The target is ComFB, a competence protein from Gammaproteobacteria. The site is a mostly helical surface with adjoining loops, where hydrophobic side chains lie among many acidic ones.

Target sequence: MKLDDDIHNYYEKLTLDHIVELGLDSEKDAEYLADLCCISLNLLPPRYIRYEVDMAFYLPQSERFEMQMKVKEAVARARQFLDSNQ

The binder is a nanobody, which starts as: QVQLVESGGGLVQAGGSLRLSCAASGRAISVYNVGWYRQAPGKQRELVAAIIGLRRLKYGDFVKGRFTISRGNAKNTVYLQMNSLSVEDTAVYYCAAGRITDFGPGAVRVDAMDYWGQGTQVTVSS

Predicted structure:
């Protein structure tokens, strides 16, 4: 197993999940969704992890809520930017 | 819902190559975990290759560098390039997509996939 194969940004998971939660996967094309992901992730701080279970067991609920709110805001700002520059 | 339709299967001689395609409709699969699975007669369905999240790749151990999964997001299509095929690769190959609720080993389990194609037969002759 290579070191870089296991390292990923936890905010990627939260962002993609939020996009599907909003139903944007049925409303927007692949180009829009790629731009949305890119802009959203660039608005979020890095949170690299190796193991998802570490987040599940050790992340306090207040920090989990804060991370989710950061994602909600980042996606909303990214949507506003993309929709306004059409 | 997501509909997945596989194509590109068929009969090929050992050592040969095939390229499988999975056309998705209904939703953009670029924001799902996507993968290829296979099932030979009398055996359980097993992972061949998956894209987890945006770009993290996983392959079944039997692949040994012979297969490559890719995704054409503009065409909403998932591909499997299969090289150096052997008789042991004979199976029905299924395309699948799942919600991104897990990036770990569980993300590629058969029961983590929400949408499945009908399958395409690959037969490798000696």
């Amino acid at each position: 197993m290579k070191l870089d194969d296991d390292i990923h940004n936890y905010y990627e998971k939260l962002t993609l999940d939020h996009i599907v939660e909003l139903g944007l996967d049925s409303e927007k094309d692949a180009e829009y969704l790629a731009d949305l992901c890119c802009i959203s992730l660039n608005l979020l701080p890095p949170r690299y992890i190796r193991y998802e279970v570490d987040m599940a067991f050790y992340l306090p609920q207040s920090e989990r809520f804060e991370m989710q709110m950061k994602v909600k805001e980042a996606v909303a700002r990214a949507r506003q930017f993309l929709d306004s520059n059409q | 819902q997501v509909q997945l339709v596989e194509s590109g299967g068929g009969l090929v001689q050992a050592g040969g190559s095939l390229r499988l395609s999975c056309a998705a409709s209904g939703r953009a699969i670029s924001v799902y975990n996507v993968g290829w699975y296979r099932q030979a007669p009398g055996k359980q369905r097993e992972l061949v290759a998956a894209i987890i999240g945006l770009r993290r790749l996983k392959y079944g151990d039997f692949v040994k560098g012979r297969f490559t999964i890719s995704r054409g997001n503009a065409k909403n299509t998932v591909y499997l390039q299969m090289n150096s095929l052997s008789v042991e690769d004979t199976a029905v190959y299924y395309c699948a997509a799942g919600r991104i609720t897990d990036f770990g080993p569980g993300a590629v389990r058969v029961d983590a996939m929400d949408y499945w194609g009908q399958g395409t037969q690959v037969t490798v002759s000696s």

Residues are numbered sequentially along each chain, not by an antibody scheme. Every structure and outcome here comes from computational prediction, and none has been confirmed by experiment.

At the start, the nanobody's first binding loop, CDR1, lies over the target's Asp25 and a hydrophobic patch of Leu16, Val20 and Leu33. CDR2 reaches the target's Asp5, Glu12 and Leu16, while CDR3 spans residues including His8, Lys13, Asp17 and Glu52. Each variant is made from the best design so far, called the parent sequence.

## Variant 1: positions 31 and 54

Judged against the parent sequence, Val31 to Leu with Leu54 to Pro confers diminished predicted binding. In the parent, Val31 of CDR1 rests on the target's hydrophobic patch. Leu54 of CDR2 lies against the target's Glu12 and Leu16, and its backbone hydrogen bonds to Glu12.

The variant has no reliable pose, so its contacts are unknown. Leucine may crowd the patch, or proline, which restricts the backbone and lacks an amide hydrogen, may distort CDR2.

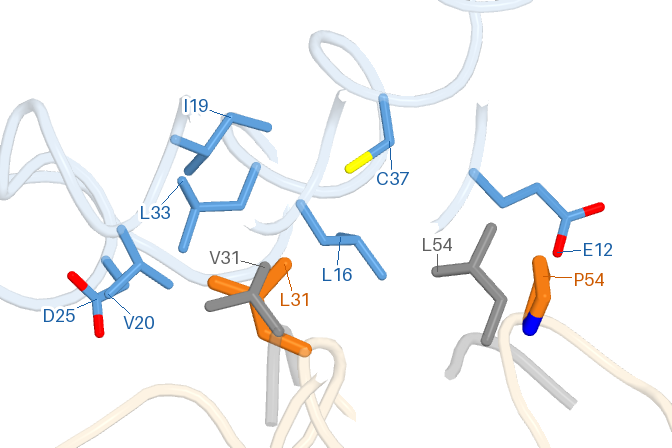
Val31 to Leu and Leu54 to Pro, with old side chains in gray, new ones in orange, and target residues including Glu12, Leu16 and Val20 in blue. The close-ups each come from a single predicted structure, whose polar contacts are dashed; the text goes by what most predictions agree on, which may be fewer bonds.

## Variant 2: positions 28 and 31

For the variant with Ala28 to His and Val31 to Arg, we'd expect weaker binding than the parent's. Ala28 sits against the target's Asp25, with a hydrogen bond joining their backbones. The new complex is too uncertain to read, but histidine adds bulk at this close approach, and arginine brings a charge to the hydrophobic patch. Either could be costly.

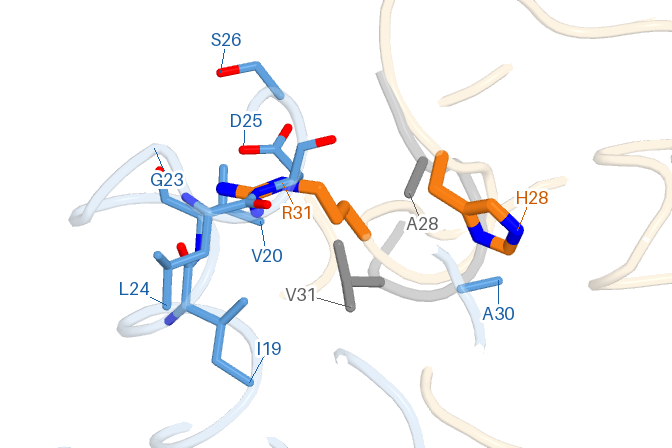
Ala28 to His and Val31 to Arg, overlaid on the parent's pose near the target's Val20, Asp25 and Ser26.

## Variant 3: positions 32 and 102

Basically, Tyr32 to Lys with Asp102 to Arg pushes predicted binding downward. The parent's Tyr32 leans on the target's Val20 and hydrogen bonds to Asp25, while Asp102 in CDR3 sits near the like-charged Glu52 of the target.

Positive charges look sensible in both places, yet no trustworthy pose emerges to explain the loss. Matching charges on paper is apparently not enough.

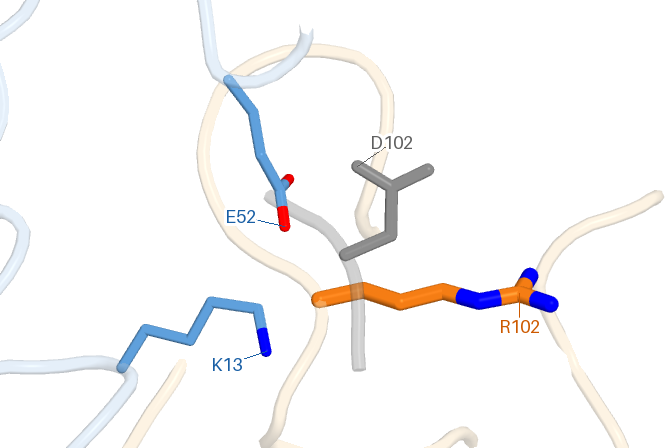
Asp102 to Arg, with the target's Lys13 and Glu52.

## Variant 4: positions 31 and 103

Compared with the parent, Val31 to Leu with Phe103 to Tyr is predicted to diminish binding. Phe103 in CDR3 nestles among the target's His8, Glu12, Lys13 and Glu52, where tyrosine would need room for an extra hydroxyl.

The variant cannot be placed with confidence. Every replacement of Val31 so far accompanies a loss, hinting that the patch prefers a compact side chain, though none is tested alone.

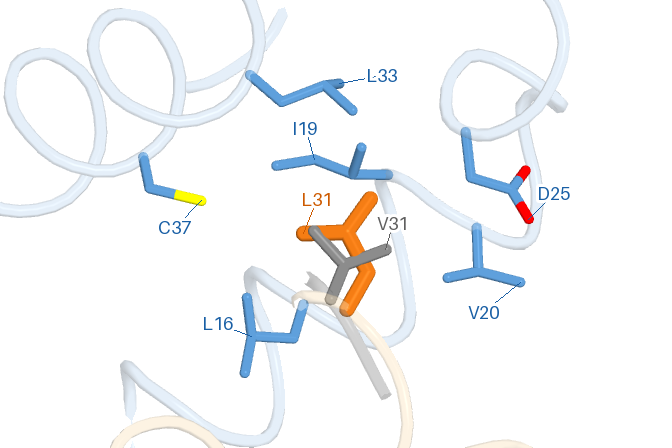
Val31 to Leu, with the target's Leu16, Val20 and Leu33.

## Variant 5: positions 28 and 30

With Ala28 to Ser and Ser30 to Ile, we'd expect stronger binding than the parent's. Ser28 keeps the backbone hydrogen bond to the target's Asp25. Where Ser30 only grazes the target's Leu33, Ile30 settles against Leu33 and Ala34.

Covering more hydrophobic helix surface is a plausible source of the gain, although the two effects can't be separated. Both mutations join the parent sequence.

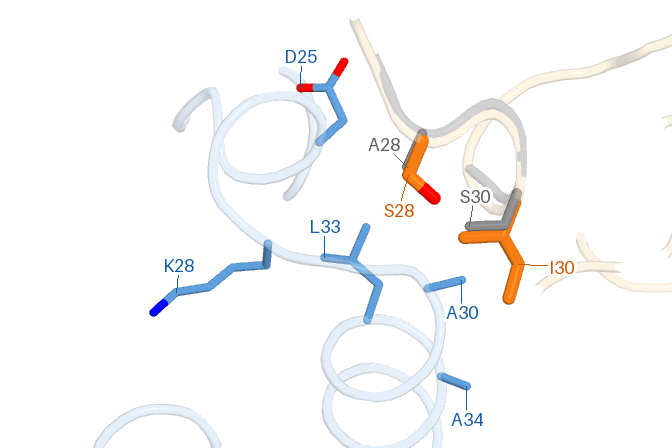
Ala28 to Ser and Ser30 to Ile, with the target's Asp25, Leu33 and Ala34.

## Variant 6: positions 27 and 103

Arg27 to Glu with Phe103 to Tyr pushes predicted binding sharply downward. Arg27 in CDR1 forms a salt bridge with the target's Asp25 and touches Ser26. Glutamate would turn that attraction into repulsion, but there is no dependable pose to confirm this. Tyr103, present in an earlier loss, may contribute too.

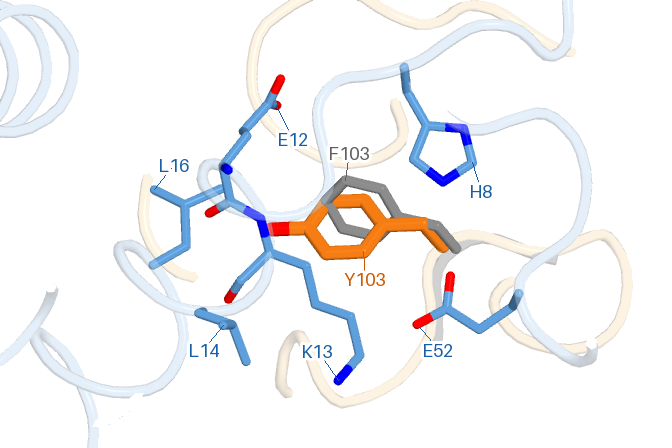
Phe103 to Tyr, overlaid on the parent's pose among the target's His8, Glu12, Lys13 and Glu52.

## Variant 7: positions 32 and 103

Judged against the parent, Tyr32 to Arg with Phe103 to Met confers improved predicted binding. Arg32 trades tyrosine's packing and hydrogen bond for a salt bridge with the target's Asp25. Met103 still lies against the target's His8, Glu12 and Lys13, and adds backbone hydrogen bonds to His8 and Glu52.

Nearby, the binder's Gly104 gains a backbone hydrogen bond to Glu52 and its Pro105 meets Asp6, while in CDR1 Ser28 closes on Asp25. Flexible methionine may let CDR3 settle better than a rigid ring does. Lysine at position 32 appears in an earlier loss, but with a different partner mutation, so the role of charge stays open. Both mutations are carried forward.

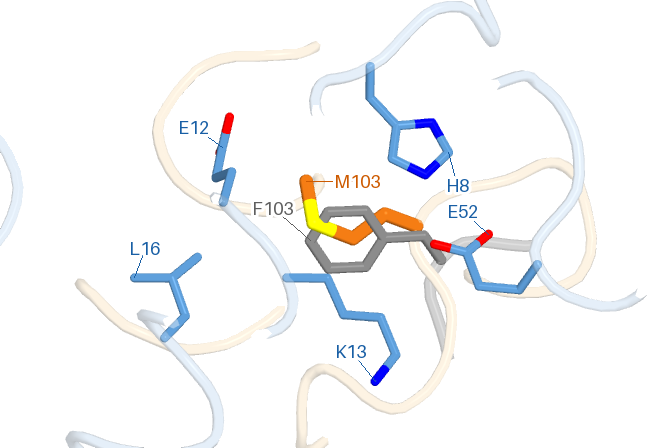
Phe103 to Met, with the target's His8, Glu12, Lys13 and Glu52.

## Variant 8: positions 27 and 31

For Arg27 to Thr with Val31 to Met, we'd expect much weaker binding than the parent's. The new contacts are unresolved. Threonine cannot replace arginine's salt bridge to the target's Asp25, and methionine may be too long for valine's place against the target's Leu16 and Val20.

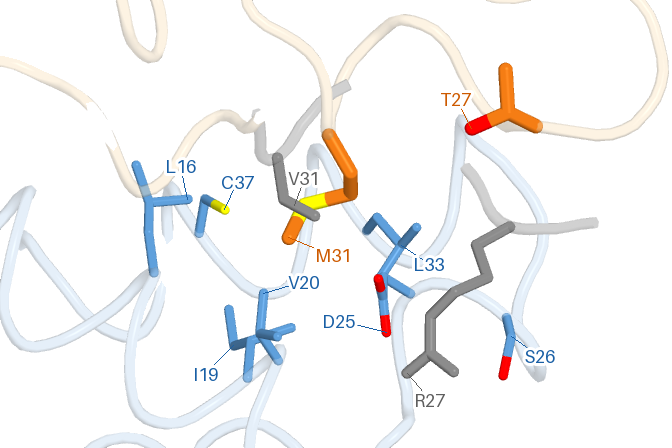
Arg27 to Thr and Val31 to Met, with the target's Leu16, Val20 and Asp25.

## Variant 9: positions 27 and 56

Basically, Arg27 to Leu with Arg56 to His pushes computed binding downward. Leu27 only brushes the target's Asp25, with no salt bridge. In CDR2, His56 keeps the hydrogen bond to the backbone of the target's Asp5, but gives up arginine's salt bridge to Asp6 and its packing against Asp6 and His8.

The binder's Lys58 also loses its bridge to Asp6. Gains at Ser28 and Arg32 seem unable to offset the missing charge pairs.

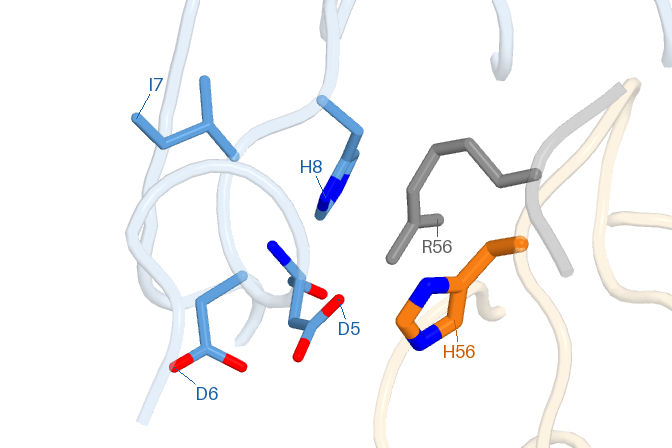
Arg56 to His, beside the target's Asp5, Asp6 and His8.

## Variant 10: positions 100 and 101

Relative to the parent, Ile100 to Val with Thr101 to Gly confers diminished predicted binding. In CDR3, Val100 stays on the target's Leu16 but exchanges Lys13 for Val20. Gly101 makes a backbone hydrogen bond to Lys13, which threonine hardly reaches.

Meanwhile, the binder's Arg99 loses its salt bridge to Asp17 and its contact with Val20, and its Leu54 leaves Leu16. Glycine's flexibility may let the loop shift at its neighbors' expense.

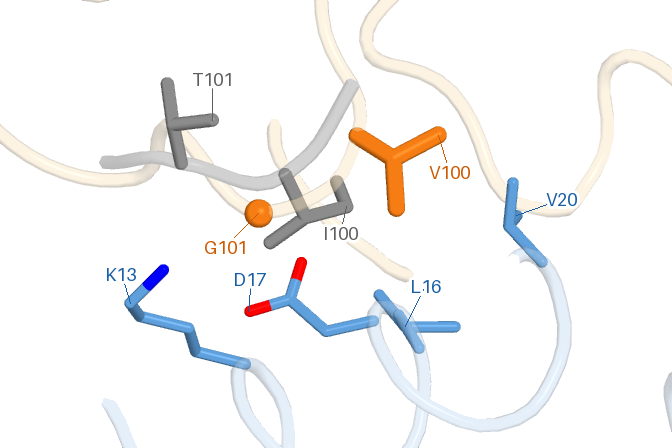
Ile100 to Val and Thr101 to Gly, with the target's Lys13, Leu16, Asp17 and Val20.

## Variant 11: positions 101 and 105

With Thr101 to Trp and Pro105 to Tyr, we'd expect far weaker binding than the parent's. Thr101 skims the target's Lys13 and Glu52, and Pro105 rests on its loop residues Asp6 and Tyr51. No convincing pose is found. The large aromatic rings may not fit, or CDR3 may need proline to hold its shape.

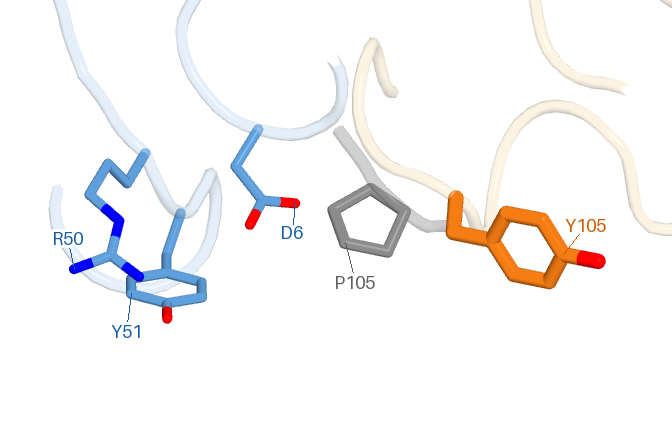
Pro105 to Tyr, with the target's Asp6, Arg50 and Tyr51.

## Variant 12: positions 27 and 56

Arg27 to Lys with Arg56 to Thr drives predicted binding steeply downward. Lys27 touches the target's Asp25 and Ser26 but, despite its charge, makes no salt bridge. Short Thr56 scarcely reaches the target's Asp5 and loses Asp6 and His8, while the binder's Pro105 comes away from Asp6 and Tyr51.

Arginine's reach and broad, hydrogen-bonding tip may matter at these positions as well as its charge.

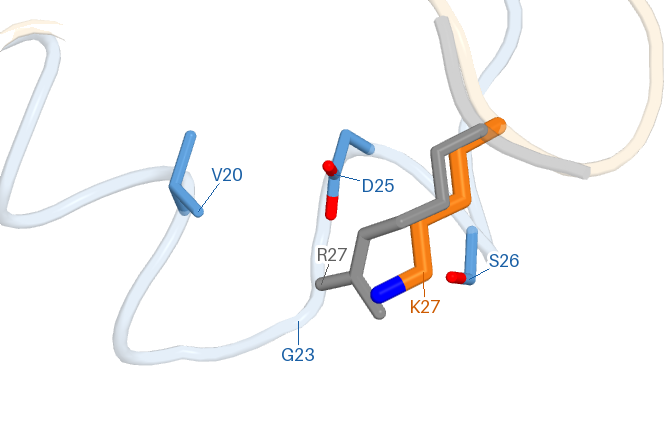
Arg27 to Lys, with the target's Asp25 and Ser26.

## Variant 13: positions 30 and 104

Judged against the parent, Ile30 to Val with Gly104 to Gln confers greatly diminished predicted binding. Val30 still meets the target's Leu33 and also touches its Ala30. Gln104 lies against the target's Glu52 but lacks glycine's backbone hydrogen bond.

Although the binder's Thr101 gains a backbone hydrogen bond to Lys13, its Arg56 and Lys58 lose their salt bridges to Asp6. A side chain at position 104 may disturb how the binder sits against the target's loops.

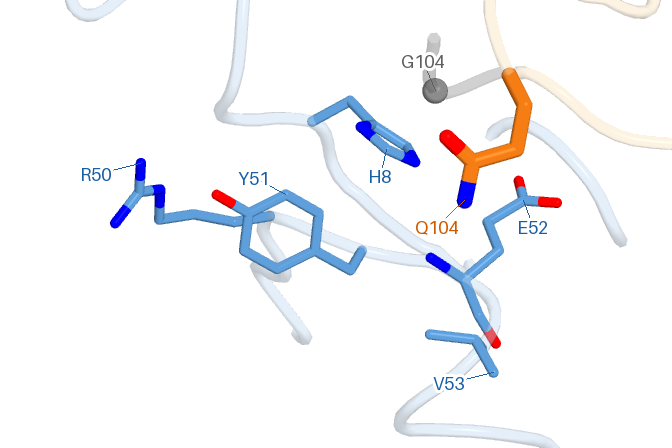
Gly104 to Gln, with the target's His8, Tyr51 and Glu52.

## Variant 14: positions 99 and 104

For Arg99 to Lys with Gly104 to Pro, we'd expect much weaker binding than the parent's. Neither new residue keeps a consistent hold on the target, so arginine's salt bridge to Asp17 and glycine's hydrogen bond to Glu52 disappear.

In CDR2, Leu54 loses its hydrogen bond to the target's Glu12, and Arg56 leaves Asp6 while gaining a hydrogen bond to His8. Lysine may fall short of Asp17, and proline may forbid a backbone shape that glycine allows.

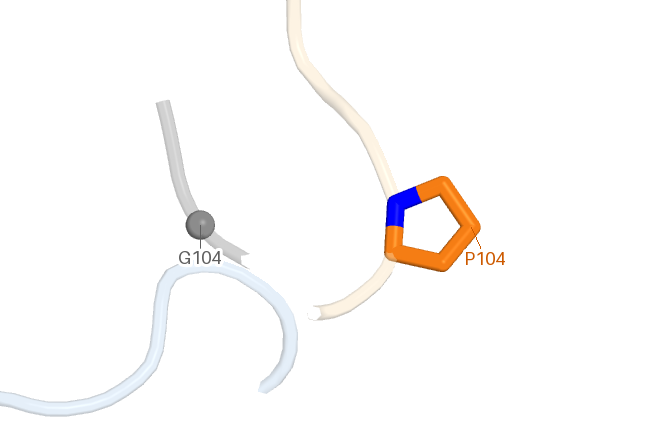
Gly104 to Pro, with the parent binder overlaid on the new pose and no target residue near enough to draw.

## Variant 15: positions 27 and 105

Basically, Arg27 to Tyr with Pro105 to Tyr pushes modelled binding far downward. The variant's placement is uncertain, but it removes the charge that pairs with the target's Asp25 and the proline that rests on Asp6 and Tyr51. The result agrees with earlier losses involving each position, without showing which matters more.

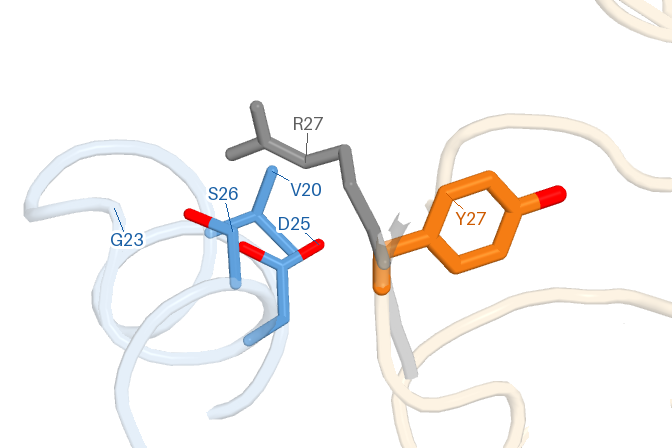
Arg27 to Tyr, with the target's Val20, Asp25 and Ser26.

## Variant 16: positions 55 and 100

Compared with the parent, Arg55 to His with Ile100 to Val confers improved predicted binding. Arg55 in CDR2 has no stable contact, and His55 just grazes the target's Glu12. Val100 keeps isoleucine's contacts with the target's Lys13 and Leu16. The binder's Arg99 gains a hydrogen bond to the backbone of Asp17, while its Met103 loses the one to His8.

These small shifts don't clearly explain the gain. Val100 also appears in variant 10, so that loss may stem from Gly101 or the combination. His55 and Val100 are both kept.

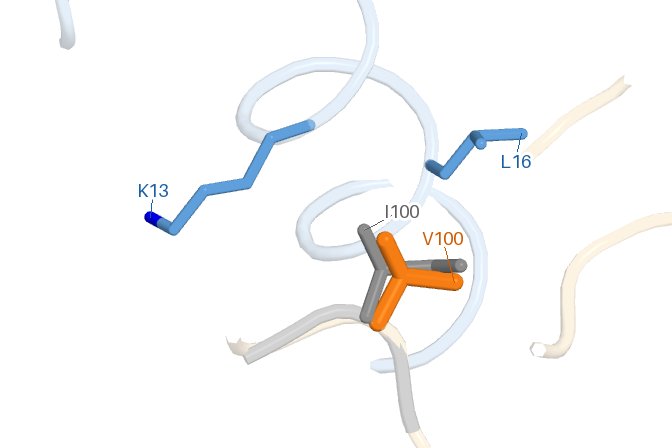
Ile100 to Val, with the target's Lys13 and Leu16.

## What ComFB wants from a binder

The best design is variant 16, which carries Ala28 to Ser, Ser30 to Ile, Tyr32 to Arg, Arg55 to His, Ile100 to Val and Phe103 to Met. Its predicted binding is far better than the starting design's, and its interface is modelled with moderate confidence.

Final sequence: QVQLVESGGGLVQAGGSLRLSCAASGRSIIVRNVGWYRQAPGKQRELVAAIIGLHRLKYGDFVKGRFTISRGNAKNTVYLQMNSLSVEDTAVYYCAAGRVTDMGPGAVRVDAMDYWGQGTQVTVSS

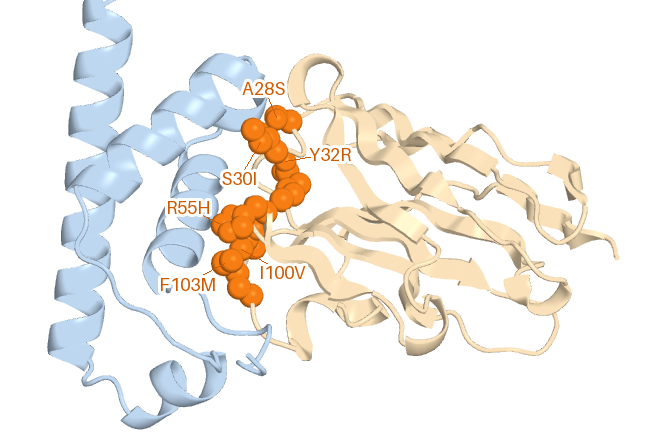
The final complex, with the target in pale blue, the binder in pale orange, and side chains that differ from the start as orange spheres.

The predictions favor a binder that covers the hydrophobic helix surface and pairs with the acids around it. Arginines at binder positions 27 and 32 engage the target's Asp25, Arg56 and Lys58 engage its Asp6, and Arg99 engages its Asp17. Aliphatic side chains fill the space between, with the binder's Ile30 on Leu33, its compact Val31 on Leu16 and Val20, and its Leu54 and Val100 on Leu16. In CDR3, flexible Met103, tiny Gly104 and rigid Pro105 fit the target's loops and present backbone to Glu52.

Because mutations come in pairs, advice on any one position is an inference. Still, the predictions disfavor replacing Arg27, Arg56 or Arg99, even with lysine at 27 or 99. They also argue against enlarging Val31, putting proline at 54 or tyrosine at 103 or 105, and giving Gly104 a side chain.